Side-chain changes in a minibinder modelled against ErpA

The surface that the binder covers on the iron-sulfur cluster insertion protein ErpA is formed by the edge and face of a β-sheet, with a helix and several loops at its margins. Aromatic and aliphatic side chains line the sheet, and charged groups lie around it. The structures and all effects on binding described here are computational predictions rather than measurements.

The target sequence is: MNVVFTESAANQAKVILAGEGDDKLNVRCFIQGGGCSGFQYGFTLDSIKEDDWIFETNGAKLLIDPMSGVYFKDATIDYVNDPLKGSMFIINNPNAKSTCGCGSSAAF

The starting binder, of 79 residues, is: DRALRELERLLARLGVQLVAAQDPGGPTPAMNFSRKRIPSEEEFERILELMRRVGFSEEELRAIRRNYERRVREYEARR

Co-folded model of the target and the binder:
Amino acid sequence: MNVVFTESAANQAKVILAGEGDDKLNVRCFIQGGGCSGFQYGFTLDSIKEDDWIFETNGAKLLIDPMSGVYFKDATIDYVNDPLKGSMFIINNPNAKSTCGCGSSAAF
Amino acid sequence: DRALRELERLLARLGVQLVAAQDPGGPTPAMNFSRKRIPSEEEFERILELMRRVGFSEEELRAIRRNYERRVREYEARR
């Protein structure tokens, strides 16, 4: 499984983790089911678990549980600063293109 | 803009990160927060107000609300 965790995303992860003060935490990215119109991505802080996929960039780790990992194949996790809407994590997931056009993220 | 800066300061204070997926229908935003730092309903409504002032659509705001409510239920159910 190949996931790109960009330097921009890794740097922001370090900022978040510095605010926590717990060196065992890392950023975890996952998929949550969303009613009939799609699903939502989630981020949380969590410790490493036995079956996690781990992607490391610039000393920051991105954790993905094995169940969510199926959906993140070939995805990019980036962090962008939009001067109009602010800064946010952006997930570019090529596997997410094939669903309804109602404005929600695609189902897989 | 002042609303954008205020929004960014509030998100940082609360430990909240905005996340969006790139898809053909446009980004569907969600928010991320720790179960140790769950925004209160008052804090969440303040975030929504600022996001509206910044220019997020009503559809985007509904998505964020669904995400917040689901995450709160999930975190409380795991106690």

In the starting complex, the binder's first strand pairs with the target backbone at Phe89 and Ile91, its second strand lies near the target's Phe43, and its Glu60 forms a salt bridge with the target's Lys85. Each mutant is made from the best design so far, called the incumbent, and is compared with it.

With histidine in place of Phe33, on the binder's second strand, the first mutant underperforms the starting design in silico by a wide margin. The phenylalanine only grazes the target's Phe43 and Thr44, yet without it the complex cannot be modelled with confidence. So little contact does not explain the loss; the hydrophobic ring may instead support the binder's own fold.

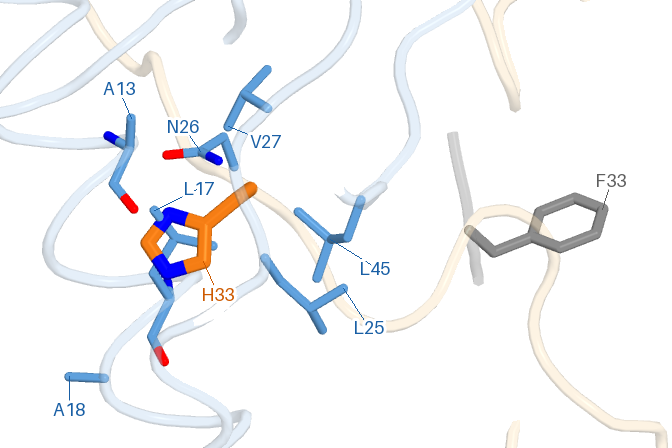
Histidine in place of Phe33, laid onto the earlier design's pose near the target's Leu17, Leu25 and Leu45, with the old side chain gray, the new one orange and target residues blue. Only one of the repeated predictions is pictured each time, with dashes for its possible hydrogen bonds; the text goes by what most predictions agree on, which may be fewer bonds.

Leucine in place of the neighbouring Asn32 outperforms the starting design in silico. The asparagine lies against the target's Phe43 and hydrogen-bonds to its backbone. Leucine gives up that bond but spreads across the target's Phe43, Thr44 and Leu45, while the binder's Arg35 gains a hydrogen bond to the Leu45 backbone. This largely hydrophobic patch appears to suit a nonpolar partner, and the mutant becomes the incumbent.

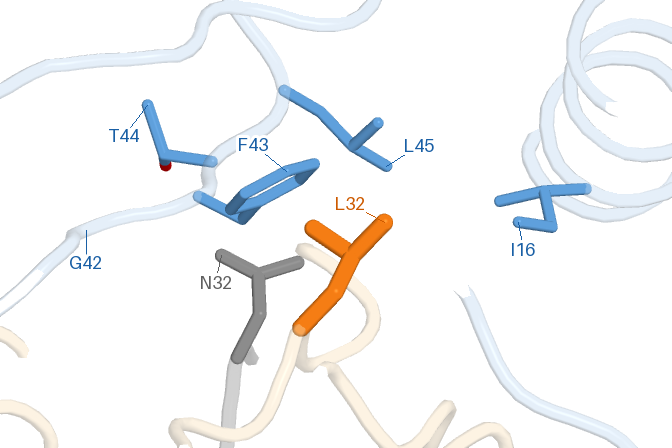
Leucine in place of Asn32, with the target's Phe43, Thr44 and Leu45.

A mutant with alanine in place of Pro24, leucine in place of Phe56 and proline in place of Glu59 roughly matches the incumbent in silico and is not retained. Binder positions 24 and 59 are marginal to the interface before and after. Phe56 rests on the target's Lys85, and that contact disappears along with the Glu60 salt bridge, suggesting that neither is essential in this design.

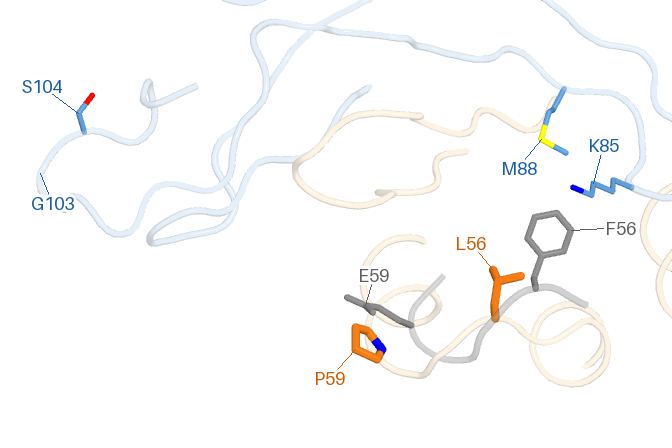
Proline in place of Glu59 and leucine in place of Phe56, with the target's Lys85, Met88 and Gly103.

Leucine in place of Pro24, in the loop after the first strand, underperforms in silico. Where proline only brushes the target's Lys97 and Ser98, leucine settles against Lys97, and other peripheral contacts form. However, the binder's Val19 loses the target's Ile91, so gains at the rim may come at the expense of the central strand.

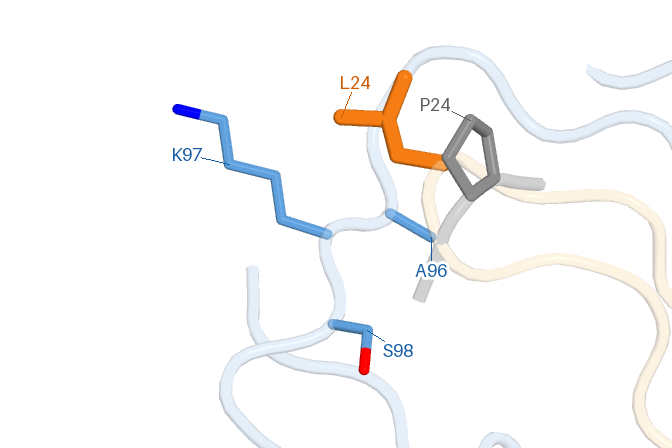
Leucine in place of Pro24, with the target's Ala96, Lys97 and Ser98.

The next mutant carries phenylalanine in place of Leu18, histidine in place of Leu32 and lysine in place of Glu59, and it underperforms severely in silico. No reliable binding arrangement emerges. In the incumbent, Leu18 pairs with the backbone of the target's Phe89, Leu32 covers the Phe43 patch, and Glu59 is peripheral. Polar histidine could be a poor fit for that patch, but the changes cannot be separated.

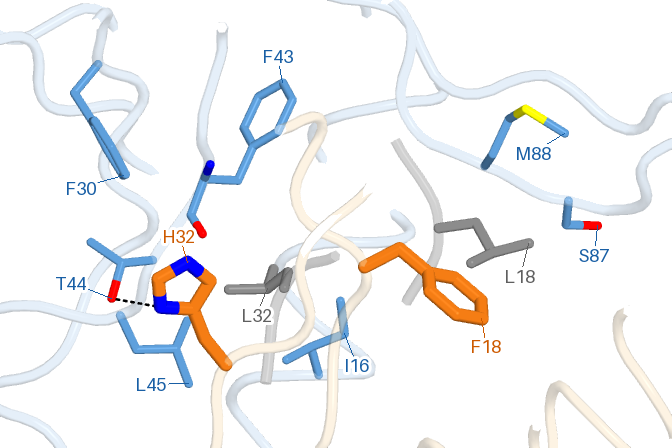
Histidine in place of Leu32 and phenylalanine in place of Leu18, with the target's Phe43, Leu45 and Met88.

Combining phenylalanine in place of Leu4, methionine in place of Gly25 and tyrosine in place of Ser34 yields a mutant that underperforms in silico. In the first helix, Phe4 keeps the leucine's contact with the target's Gly86 but not with Lys85. Met25 lacks even the glycine's light contacts, and Tyr34 loses the serine's hydrogen bond to the target's Glu20. The binder also shifts, perhaps to accommodate the added bulk.

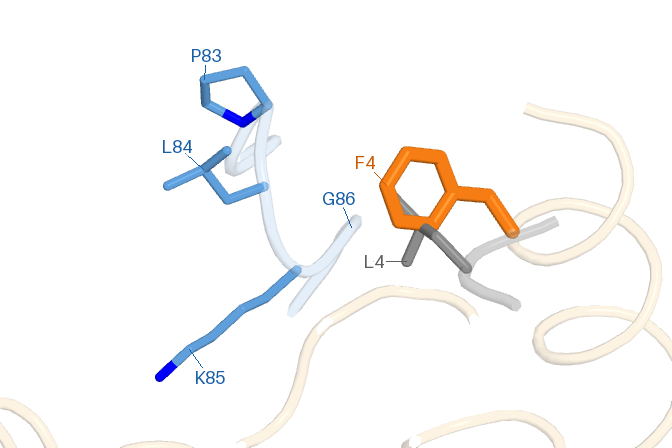
Phenylalanine in place of Leu4, with the target's Leu84, Lys85 and Gly86.

With arginine in place of Gln22, tryptophan in place of Pro29 and glycine in place of Ala30, the binder outperforms the incumbent in silico by a wide margin. Arg22 keeps the glutamine's contact with the target's Ile90 and its backbone pairing with Ile91, and extends that pairing to Asn93. Pro29 scarcely reaches the target, whereas Trp29 lies against its Lys85 and Met88, whose long aliphatic segments suit a broad ring. Position 30 trades a faint contact with the target's Tyr41 for one with Phe108. The binder repositions, bringing its Val19 and Ala21 onto Phe108 as well. This comparison cannot apportion the credit, and all three changes pass into the new incumbent.

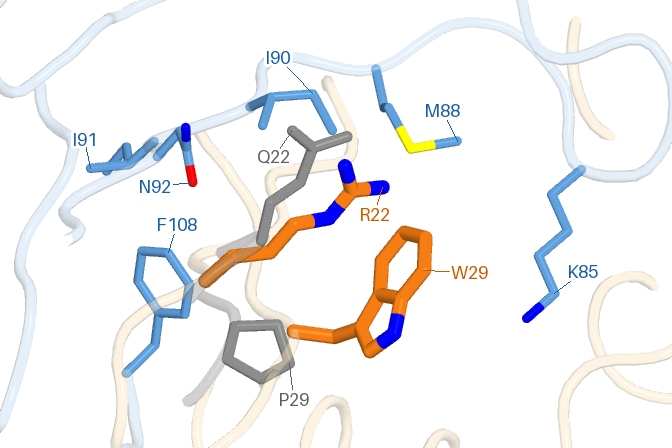
Arginine in place of Gln22 and tryptophan in place of Pro29, with the target's Lys85, Met88, Ile90 and Phe108.

Methionine in place of Ala20, arginine in place of Ala21 and glutamate in place of Arg35 together underperform heavily in silico. Met20 preserves the strand pairing and adds the target's Met88 and Ile90, while Arg21 keeps Tyr41 but exchanges Phe108 for Ser105 and Ala106. The binder moves, and its backbone bond to the target's Asn93 is lost. Glu35 retains none of the arginine's contacts with the target's Glu20, Leu25 and Leu45, possibly because Glu20 repels it.

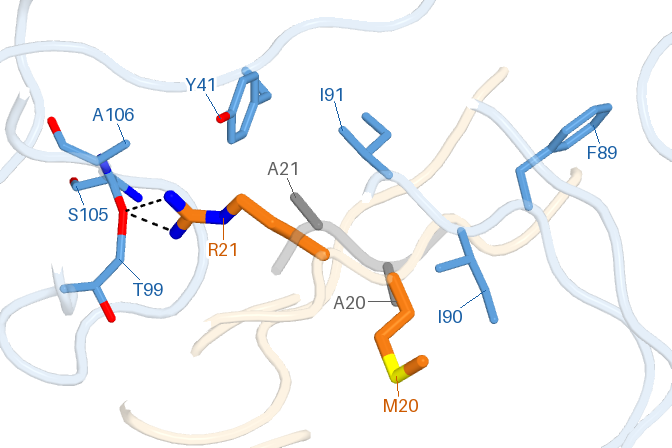
Arginine in place of Ala21 and methionine in place of Ala20, with the target's Tyr41, Ile90, Ser105 and Ala106.

In silico, histidine in place of Ser34 underperforms the incumbent. The serine's hydrogen bond to the target's Glu20 gives way to packing against Glu20 and Leu45, and the adjacent binder residue Arg35 loses Leu25 and Leu45. As the earlier tyrosine also lost the Glu20 bond, this loop position seems to favor a small hydrogen-bond donor.

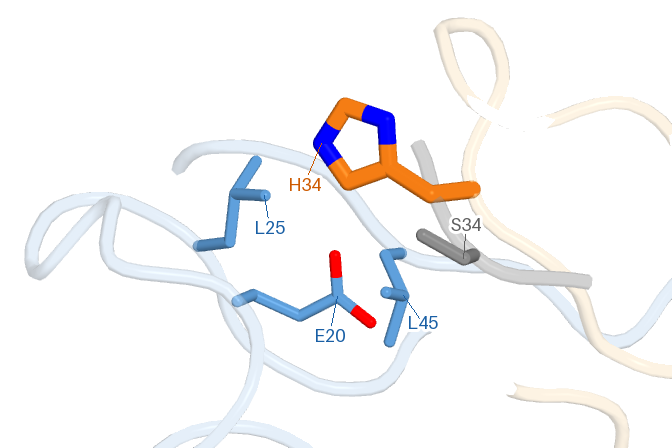
Histidine in place of Ser34, with the target's Glu20, Leu25 and Leu45.

A mutant bearing valine in place of Leu18, valine in place of Leu32 and aspartate in place of Gly55 underperforms in silico. Val18 keeps the pairing with the target's Phe89 and adds Met88. Asp55 engages the target's Leu84 and forms a salt bridge with Lys85, which the glycine hardly touches. The shorter Val32, however, reaches only Phe43, and the binder's Arg35 loses much of its hold, which may outweigh those gains.

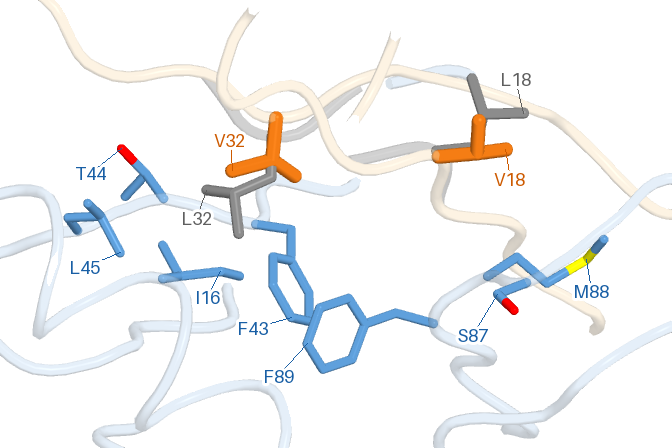
Valine in place of both Leu32 and Leu18, with the target's Phe43, Thr44, Leu45 and Met88.

Given methionine in place of Trp29, the binder underperforms in silico. The tryptophan's packing on the target's Lys85 and Met88 dwindles to glancing contact with Met88 and Phe108, and new contacts elsewhere do not compensate. This single change supports a contribution from the tryptophan itself, probably through its broad, rigid surface.

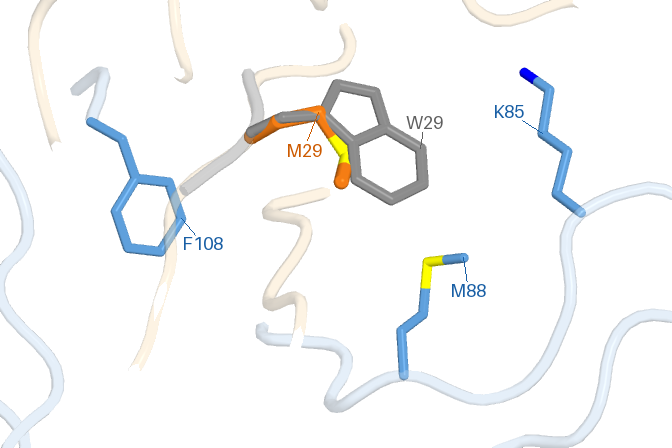
Methionine in place of Trp29, with the target's Lys85, Met88 and Phe108.

Tyrosine in place of Leu4, leucine in place of Ala21 and tyrosine in place of Phe56 produce a mutant that underperforms in silico. The tyrosines keep the earlier packing and add hydrogen bonds, Tyr4 to the target's Asn81 and Tyr56 to its Lys85 backbone. Leu21 adds the target's Ile91 and Ala106 to the alanine's contacts. Yet the binder's Arg22 loses its bond to Asn93 and its Asp23 leaves Tyr41, suggesting that bulk at position 21 may displace the end of the strand.

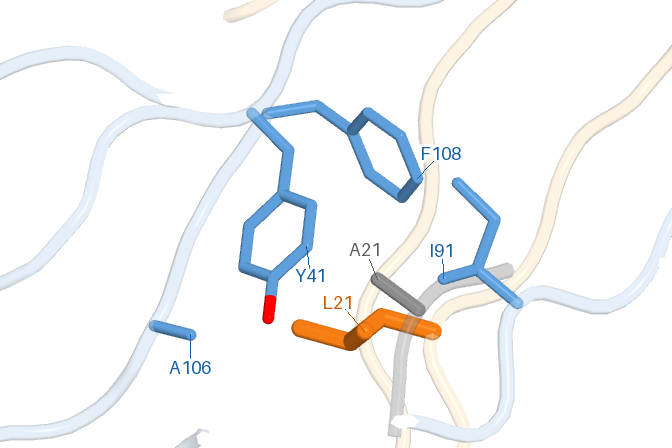
Leucine in place of Ala21, with the target's Tyr41, Ile91, Ala106 and Phe108.

Isoleucine in place of Arg35 underperforms by a large margin in silico. The arginine residue hydrogen-bonds through its backbone to the target's Glu20, lies along Leu25 and Leu45, and bonds to the Leu45 backbone. Isoleucine, like the earlier glutamate, makes no stable contact, and the binder's distant Asp23 also loses the target's Tyr41 and Asn93. The site apparently calls for arginine's combination of reach and a hydrogen-donating tip.

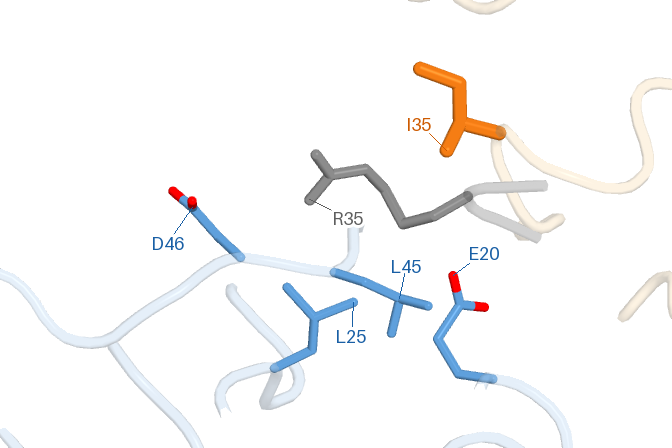
Isoleucine in place of Arg35, with the target's Glu20, Leu25 and Leu45.

When the binder carries isoleucine in place of Ala21, methionine in place of Arg22 and aspartate in place of Arg70, it underperforms severely in silico. Ile21 trades the target's Phe108 for Ile91, and Met22 keeps the backbone pairing but moves from Ile90 to Asn92. In the third helix, Arg70 contacts the target's Gln40 and Phe108 and bonds to the latter's backbone, whereas the short Asp70 only grazes Gln40. The binder shifts and its Val19 also leaves Phe108, making release of that residue a plausible shared cause.

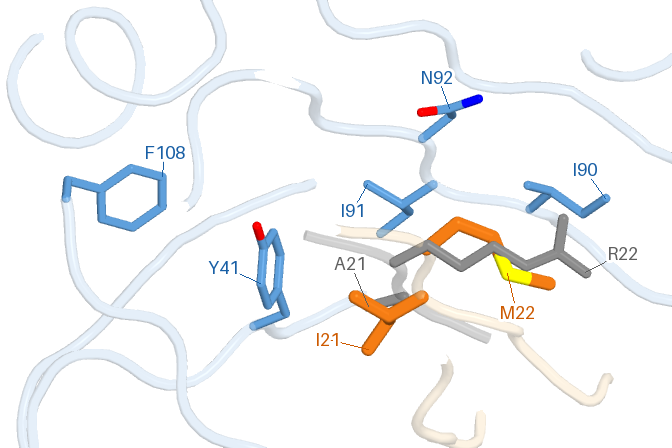
Methionine in place of Arg22 and isoleucine in place of Ala21, with the target's Tyr41, Ile91, Asn92 and Phe108.

Glutamate in place of Arg22 performs about as well as the incumbent in silico, and the arginine stays. Packing on the target's Ile90 is lost, but the backbone bonds to Ile91 and Asn93 survive the reversal of charge. This position therefore seems to contribute mainly through its main chain.

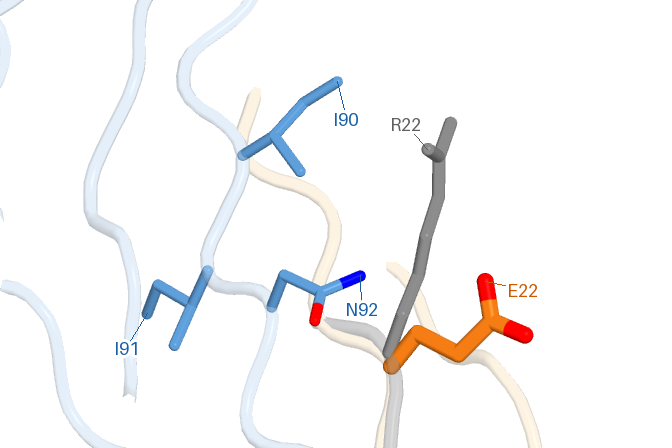
Glutamate in place of Arg22, with the target's Ile90, Ile91 and Asn92.

Isoleucine in place of Leu4 leaves performance in silico essentially unchanged and is not carried forward. Contact moves from the target's Gly86 to Leu84 and Lys85 in the same turn, which appears to accept either aliphatic isomer.

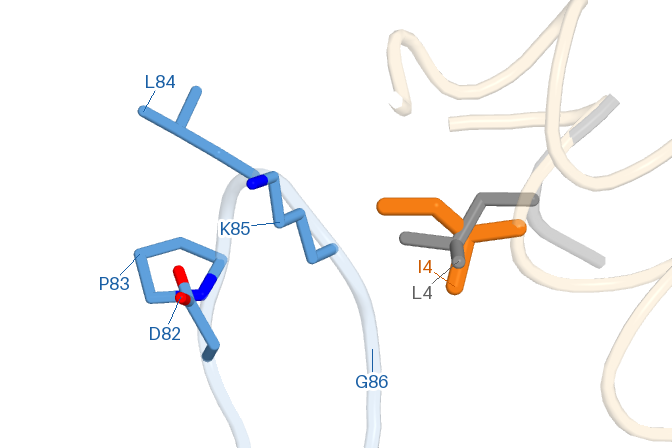
Isoleucine in place of Leu4, with the target's Leu84, Lys85 and Gly86.

With asparagine in place of Leu4, proline in place of Ala21 and aspartate in place of Gly30, the mutant underperforms drastically in silico. The original residues touch the target's Gly86, Tyr41 and Phe108, but the mutant has no dependable predicted arrangement to compare. Proline could distort the paired strand, and aspartate could bring a charge against Phe108, although neither is tested alone.

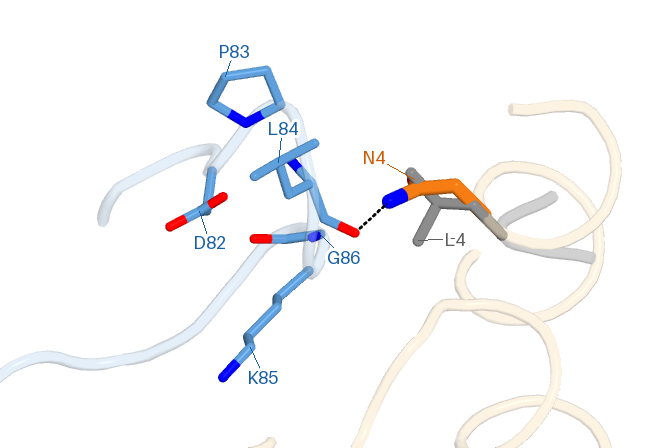
Asparagine in place of Leu4, with the target's Leu84, Lys85 and Gly86.

The best design overall retains Arg22, Trp29, Gly30 and Leu32. It far outperforms the starting binder in silico, and its interface is predicted with confidence.

Its sequence is: DRALRELERLLARLGVQLVAARDPGGPTWGMLFSRKRIPSEEEFERILELMRRVGFSEEELRAIRRNYERRVREYEARR

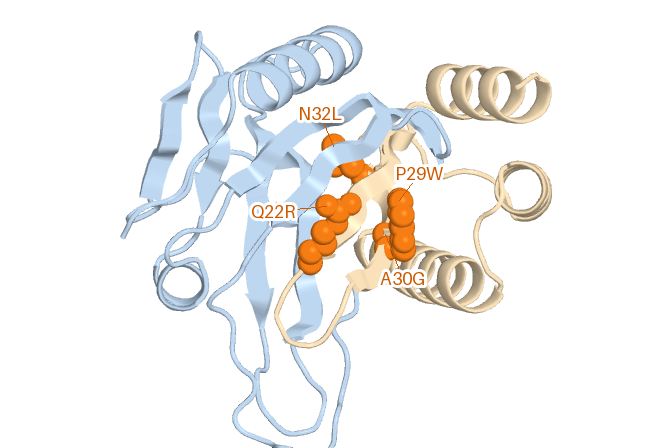
The final complex, with the target pale blue, the binder pale orange and the side chains that differ from the start as orange spheres.

The predictions favor a binder whose residues 18 to 22 pair with the target backbone at Phe89, Ile91 and Asn93, with either charge tolerated at position 22. Around that strand, they favor tryptophan at 29 against the target's Lys85 and Met88, leucine at 32 across Phe43 to Leu45, serine at 34 beside Glu20, and arginine at 35 reaching Leu45. Phe33 is best kept despite its slight contact, and leucine or isoleucine serves at position 4. Alanine at 21, glycine at 30 and arginine at 70 appear to suit the target's Phe108, though this rests on combined changes. The predictions disfavor rings at 34, shorter side chains at 35, leucine at 24 and, less certainly, bulk or proline at 21. More generally, added contacts bring no predicted benefit here when they come with a loosened central strand or a displaced Arg35.